Designing an antibody Fv against a KEOPS Pcc1-like subunit

A tyrosine on one strand, beside a helix rich in charged residues, is the landmark of this site on the KEOPS complex Pcc1-like subunit from Thermoplasmata. All structures here are modeled, so read every binding effect as a prediction rather than a measurement.

Target: MKKIRINFLFNLQEDLKVVMKSLEPEIKKRIPKTTVKLDYKGGEMVLTITAKDTSSLRAACNSYLRWVDTALNVRRCFVKNQQF

Starting Fv: VH: DVQLQESGPSLVKPSQTLSLTCSVTGDSLENTLWSWIRKFPGNRLEYMGFVETDGSTEYNPSLKSRISITRDTSKNQYYLDLNSVTTEDTATYYCANYRMFYWGQGTLVTVSA VL: DIVLTQSPATLSVTPGNSVSLSCRASQSLWFLLHWYQQKSHESPRLLIKYTDISMSGIPSRFSGSGSGTDFTLSINSVETEDFGMYFCQQKYEDTRTFGGGTKLEIK

Numbering is sequential along each chain. Binder residues are marked VH or VL; unmarked residues are the target's. Each step mutates the reference, the best design so far.

1. Q: VH Leu29, Asn31 and Leu33 in CDR-H1 and VH Thr53 in CDR-H2 have no stable contacts. If we introduce VH Leu29→His, Asn31→Gly, Leu33→Val and Thr53→Val, should we expect improvement? A: Yes, improvement is expected, and this becomes the reference. VH Val53 rests on Met1, Thr35 and Thr50, VH His29 meets Lys28, and the other two graze the target. Added packing plausibly helps, though no single mutation can claim the credit.

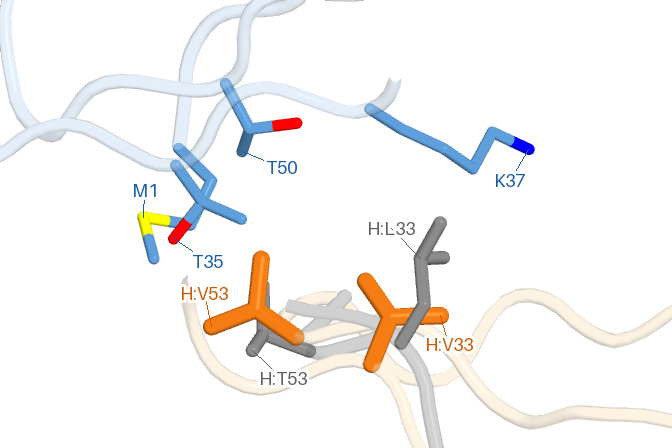
VH Thr53→Val and Leu33→Val near Met1, Thr35, Lys37 and Thr50, with old side chains gray, new ones orange and target residues blue. Here and below, any dashes link polar atoms that lie close in one sampled model; the discussion ignores those that don't recur across predictions.

2. Q: VH Glu30 grazes Val36, and VH Tyr98 lies on Lys37 and Asp39, hydrogen-bonding the latter. VL Trp30 covers Leu12, Gln13, Leu16 and Gly43, and VL Tyr92 bonds backbone to backbone with Gly42. Would VH Glu30→Gly and Tyr98→His with VL Trp30→Leu and Tyr92→Phe mature affinity? A: No, predicted affinity erodes sharply. VH Gly30 loses touch, and VH His98 keeps the hydrogen bond but stops packing on Asp39. VL Leu30 and Phe92 shift toward Tyr40. Thinner packing in CDR-H3 is one possible cause.

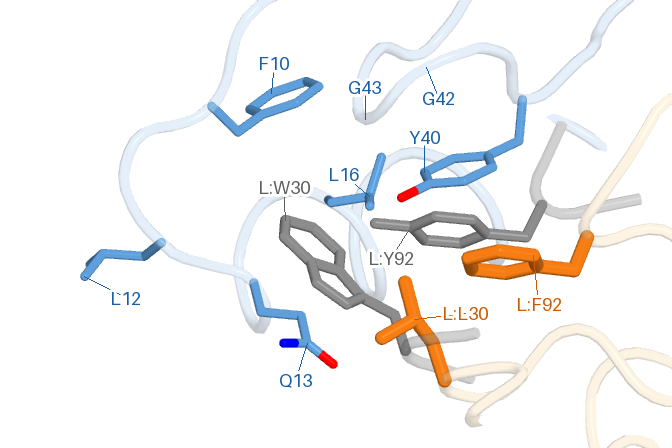
VL Trp30→Leu and Tyr92→Phe near Gln13, Leu16, Tyr40 and Gly42.

3. Q: VH Phe101 in CDR-H3 brushes Glu24, and VL Asp94 in CDR-L3 forms a salt bridge with Lys41. How would you describe the impact of VH Phe101→Asp and VL Asp94→Leu? A: Positive, the models predict, and the reference takes both. VL Leu94 packs against Asp39, while VH Asp101 has no stable partner. Exposed salt bridges are often worth little, so packing may outweigh the lost pairing.

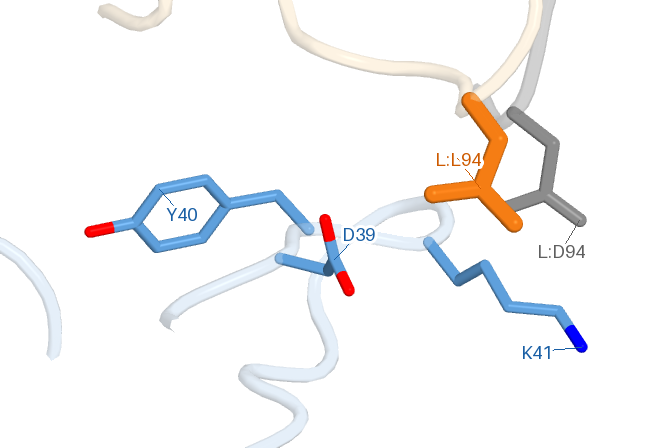
VL Asp94→Leu beside Asp39, Tyr40 and Lys41.

4. Q: VH Ser56 hydrogen-bonds to Lys3, and VL Ile53 in CDR-L2 leans on Lys21. Are VH Ser56→Asp and VL Ile53→Ser beneficial, detrimental or neutral? A: Neutral, by prediction, so the reference stays. VH Asp56 forms a salt bridge with Lys3, and VL Ser53 hydrogen-bonds to Lys21. Each seems to trade one contact for a comparable one.

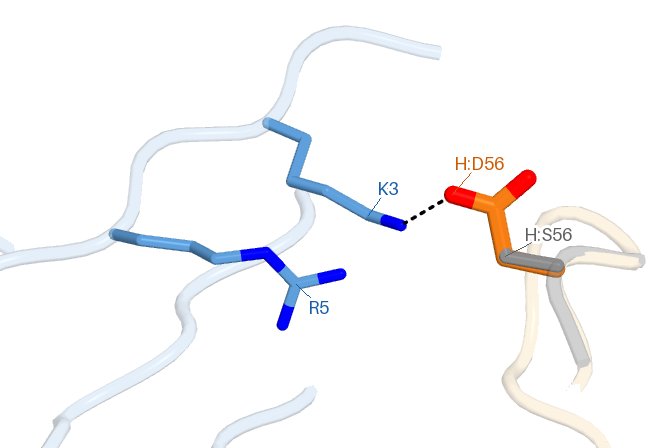
VH Ser56→Asp near Lys3 and Arg5.

5. Q: VH Thr32 skims Arg30 and Thr35, while VL Tyr92 hydrogen-bonds to the backbone of Gly42 and Gly43. Should VH Thr32→Ile and VL Tyr92→Phe improve the binder? A: No, expect no meaningful change. VH Ile32 stays peripheral. VL Phe92 keeps the Gly42 bond and drops the Gly43 one, suggesting that the hydroxyl adds little.

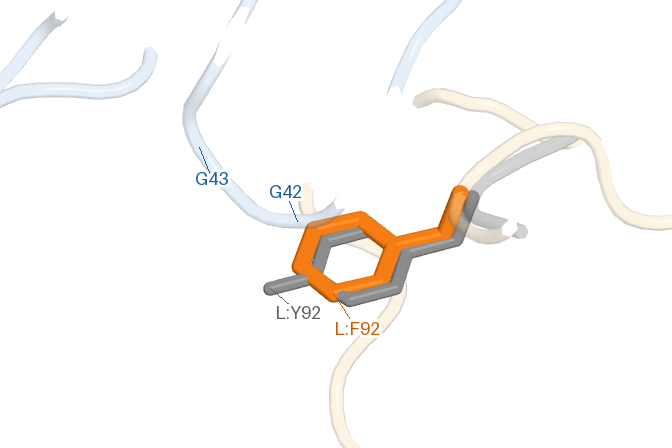
VL Tyr92→Phe beside Gly42 and Gly43.

6. Q: VH His29 now has no stable contact, and VH Val33 sits on Lys37. VL Trp30 spans Phe10, Leu12, Gln13, Leu16 and Gly43, and VL Phe31 covers Gln13, Leu16 and Lys17. Would VH His29→Arg and Val33→Ser with VL Trp30→His and Phe31→Tyr mature affinity? A: No, modeled affinity falls steeply. VH Arg29 finds no partner, and VH Ser33 hardly reaches Lys37. VL His30 retains only Gln13, with a hydrogen bond, and VL Tyr31 bonds to the Leu16 backbone. These polar groups probably fail to repay the lost nonpolar packing.

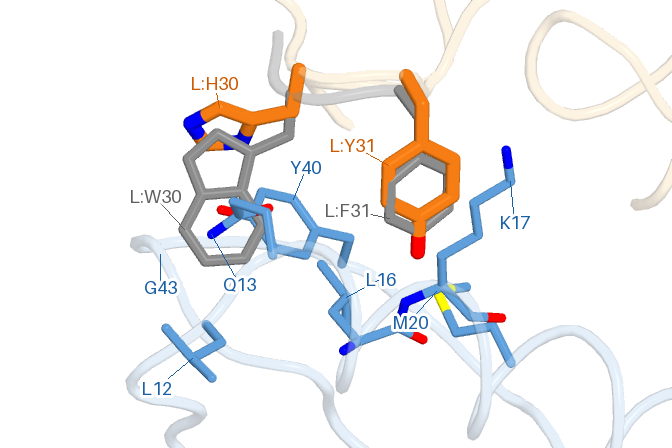
VL Phe31→Tyr and Trp30→His near Gln13, Leu16, Lys17 and Met20.

7. Q: VL Trp30 still spans the patch around Gln13, while VL Met55 in CDR-L2 holds no lasting contact. What impact would VL Trp30→Leu and Met55→Glu have? A: Positive, most likely, giving a new reference. VL Leu30 packs on Gln13 and Tyr40, and VL Glu55 pairs with Lys28 despite lying near the like-charged Glu24. That pairing may contribute. The leucine also appears in step 2, so the decline there probably depends on its companions.

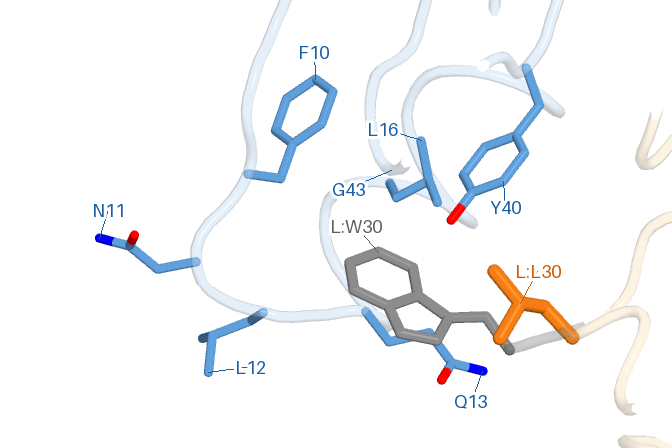
VL Trp30→Leu near Phe10, Gln13, Leu16 and Tyr40.

8. Q: VL Ile53 leans on Lys21, and VL Tyr92 now lies against Tyr40. Which label suits VL Ile53→Ser and Tyr92→Phe: beneficial, detrimental or neutral? A: Neutral is the prediction. VL Ser53 only brushes Lys21, and VL Phe92 preserves the Tyr40 contact, for which either ring seems sufficient.

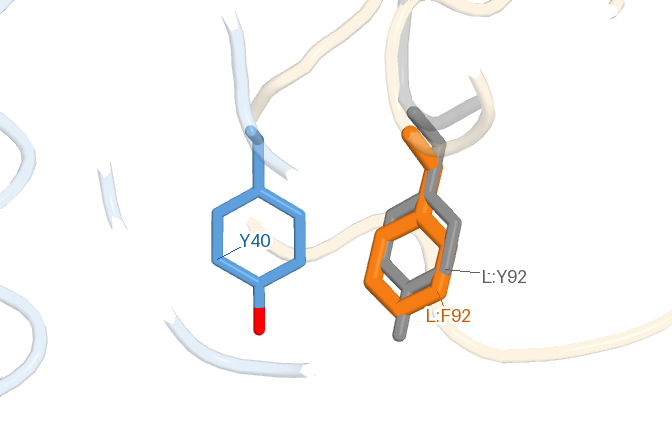
VL Tyr92→Phe beside Tyr40.

9. Q: VH Ser56 now just grazes Lys3, with VL Ile53 still on Lys21. Should VH Ser56→Asp and VL Ile53→Ser improve this reference? A: No, expect little change. The salt bridge and hydrogen bond of step 4 return. Lys3 already pairs with VH Glu52 and Asp54, so another acid may be redundant.

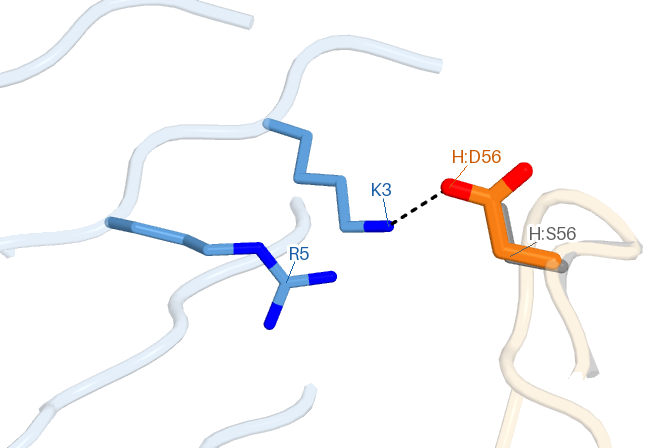
VH Ser56→Asp alongside Lys3 and Arg5.

10. Q: VH Asp54 forms a salt bridge with Lys3, and VL Lys91 skims Tyr40. Would VH Asp54→Thr and VL Lys91→Pro mature affinity? A: No, predicted affinity erodes. VH Thr54 gives up the bridge and merely grazes Met1 and Thr50, while VL Pro91 still skims Tyr40. Packing loosens at VH Glu52, VH Val53 and VL Leu94. The lost charge, or proline's constraint on CDR-L3, could be responsible.

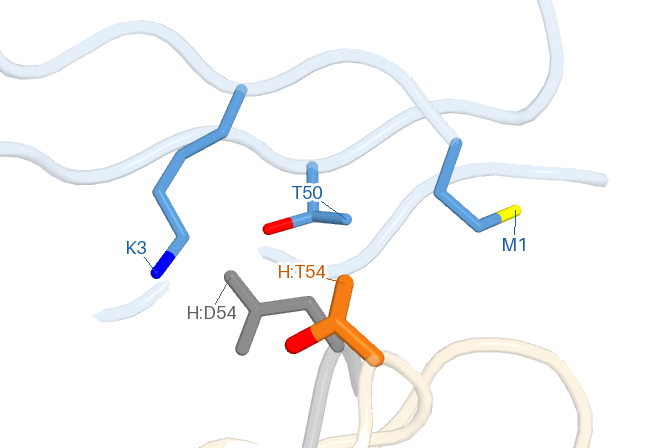
VH Asp54→Thr near Met1, Lys3 and Thr50.

11. Q: VH Thr32 brushes Thr35, and VL Tyr92 rests on Tyr40. How would you describe the impact of VH Thr32→Ile and VL Tyr92→Phe here? A: Negligible, most likely. VH Ile32 only skims Arg30 and Thr35, and VL Phe92 stays on Tyr40, so little new surface appears to be buried.

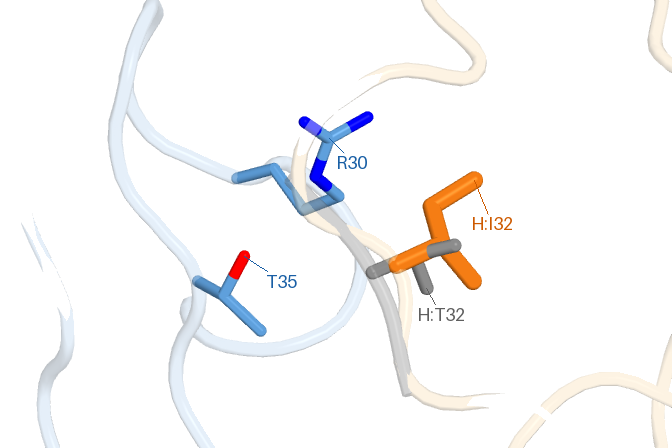
VH Thr32→Ile near Arg30 and Thr35.

12. Q: VL Leu30 touches Gln13 and Tyr40, and VL Phe31 covers Leu16, Lys17 and Met20. VL Tyr50 lies across Met20, Lys21 and Glu24, and VL Asp52 pairs with Lys21. Are VL Leu30→Ala, Phe31→Lys, Tyr50→Trp and Asp52→Ser beneficial, detrimental or neutral? A: Strongly detrimental, by prediction. The model cannot place the binder reliably, so the new contacts are unknown. Removing nonpolar cover and an acid while adding lysine plausibly suits this lysine-bearing helix poorly.

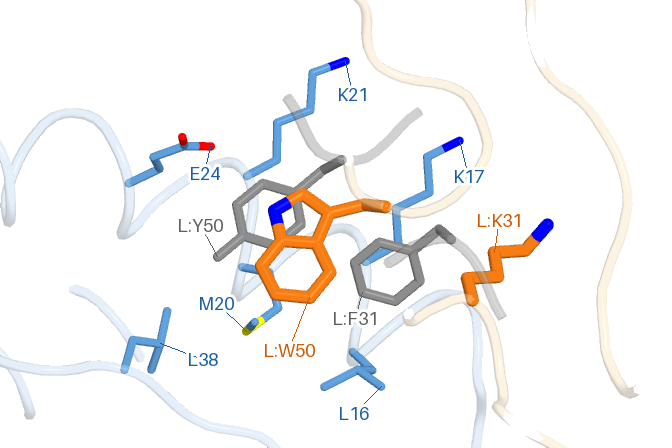
VL Tyr50→Trp and Phe31→Lys with Leu16, Lys17, Met20, Lys21 and Glu24.

13. Q: VL Lys91 grazes Tyr40, and VL Tyr92 packs against it. Should VL Lys91→Arg and Tyr92→Phe improve the binder? A: No, expect about the same binding. VL Arg91 finds no stable partner, and VL Phe92 keeps the ring contact. Both conservative swaps seem tolerated.

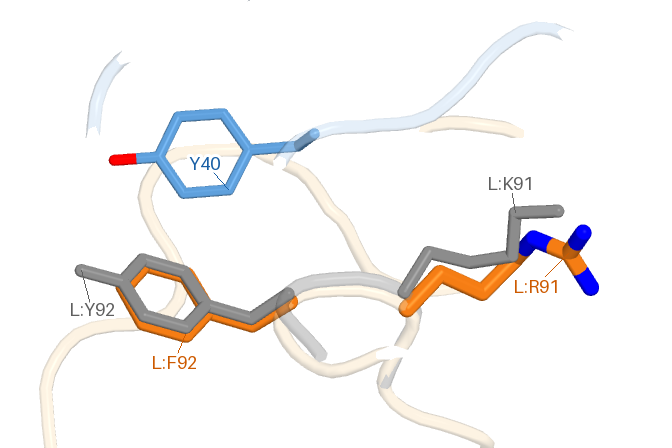
VL Tyr92→Phe and Lys91→Arg near Tyr40.

14. Q: VH Gly31 has no lasting contact, while VH Glu52 pairs with Lys3 and Lys37 and packs on the latter. Would VH Gly31→Asn and Glu52→Asp mature affinity? A: No, computed affinity stays flat. VH Asn31 adds a backbone hydrogen bond to Thr35, and VH Asp52 keeps both bridges without the packing. Charge may matter more than length here.

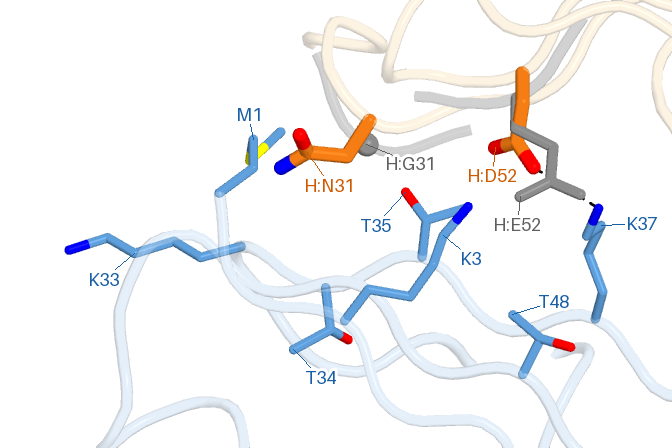
VH Glu52→Asp and Gly31→Asn near Lys3, Thr35 and Lys37.

15. Q: VH Ser28 has no stable partner, and VH Ser56 brushes Lys3. What impact would VH Ser28→Arg and Ser56→Ala have? A: Negligible, the models suggest. VH Arg28 skims Arg30, and VH Ala56 still brushes Lys3. Both are probably too peripheral to matter.

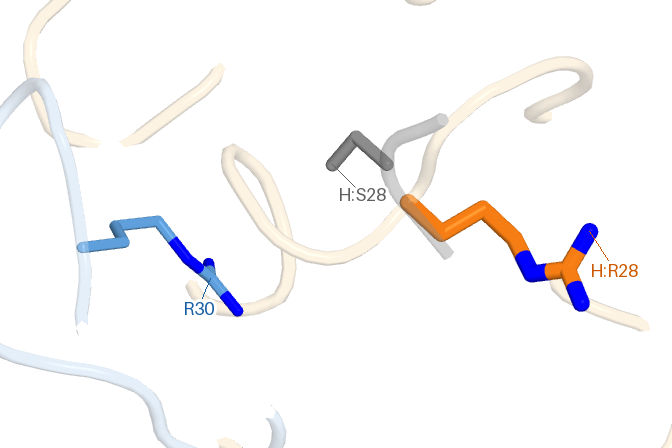
VH Ser28→Arg near Arg30.

16. Q: VH Phe50 grazes Lys37, and VL Ile53 leans on Lys21. Are VH Phe50→Asp and VL Ile53→Glu beneficial, detrimental or neutral? A: Neutral, as modeled. VH Asp50 loses touch, and VL Glu53 packs on Lys21 without a salt bridge. Elsewhere VH Asp101 pairs with Lys28 while VL Lys49 releases Glu24, changes that may cancel.

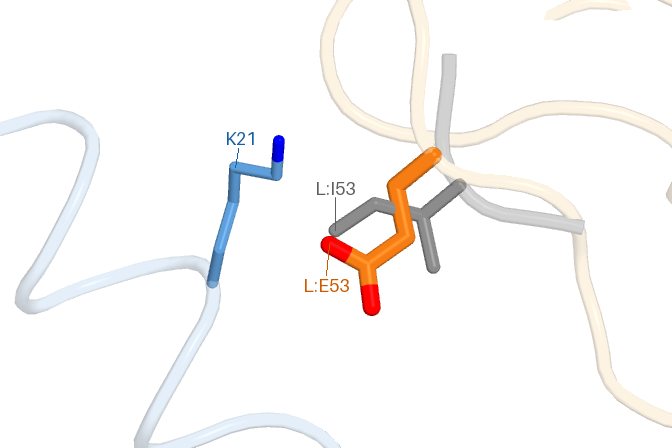
VL Ile53→Glu beside Lys21.

17. Q: VL Phe31 covers Leu16, Lys17 and Met20, and VL Arg96 in CDR-L3 pairs with Asp39. Should VL Phe31→Tyr and Arg96→Ala improve the binder? A: No, expect a decline. VL Tyr31 keeps only Lys17, and VL Ala96 loses the bridge. Either loss could explain it, though the tyrosine also accompanies the decline in step 6, hinting that a hydroxyl suits this nonpolar patch poorly.

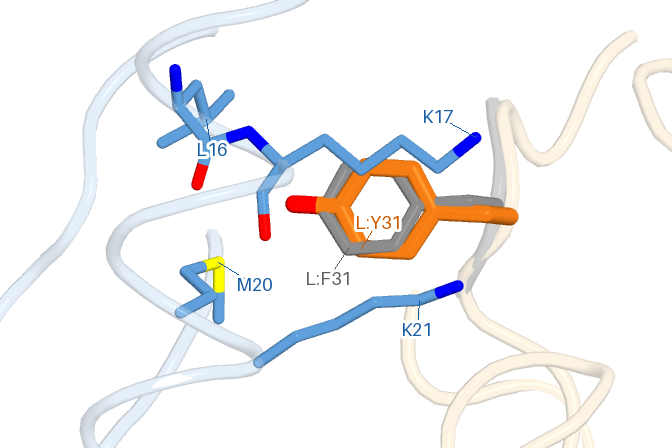
VL Phe31→Tyr near Leu16, Lys17, Met20 and Lys21.

The best design is the reference from step 7, which carries the mutations of steps 1, 3 and 7. It has a confidently modeled interface and is predicted to bind far better than the starting Fv.

Final Fv: VH: DVQLQESGPSLVKPSQTLSLTCSVTGDSHEGTVWSWIRKFPGNRLEYMGFVEVDGSTEYNPSLKSRISITRDTSKNQYYLDLNSVTTEDTATYYCANYRMDYWGQGTLVTVSA VL: DIVLTQSPATLSVTPGNSVSLSCRASQSLLFLLHWYQQKSHESPRLLIKYTDISESGIPSRFSGSGSGTDFTLSINSVETEDFGMYFCQQKYELTRTFGGGTKLEIK

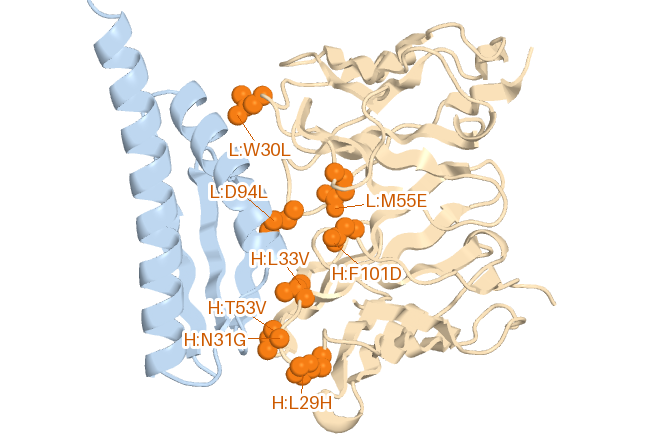
The whole final complex, with the target pale blue, the binder pale orange and side chains that differ from the start as orange spheres.

What does this target want? Along its helix and around Tyr40, the predictions favor nonpolar and aromatic cover: VL Phe31 on Leu16 and Met20, VL Tyr50 across Met20 to Glu24, and VL Leu30, Leu32 and either tyrosine or phenylalanine at VL 92 against Tyr40. On the strands they favor compact packing from VH Val33, VH Val53 and VL Leu94, with VH Tyr98 over Lys37 and Asp39.

They also favor matched charges. Acids at VH 52 and 54 meet Lys3, the former reaching Lys37 too, and acids at VL 52 and 55 meet Lys21 and Lys28. VH Arg99 and VL Lys49 answer Glu24, and VL Arg96 answers Asp39.

Substitutions at VH 28, 32 and 56 and VL 53 bring little predicted gain. The models argue against more polar residues at VL 31, histidine at VH 98, proline at VL 91, and removing the charge at VH 54 or VL 96. Each warning comes from combined mutations, so the individual costs remain uncertain.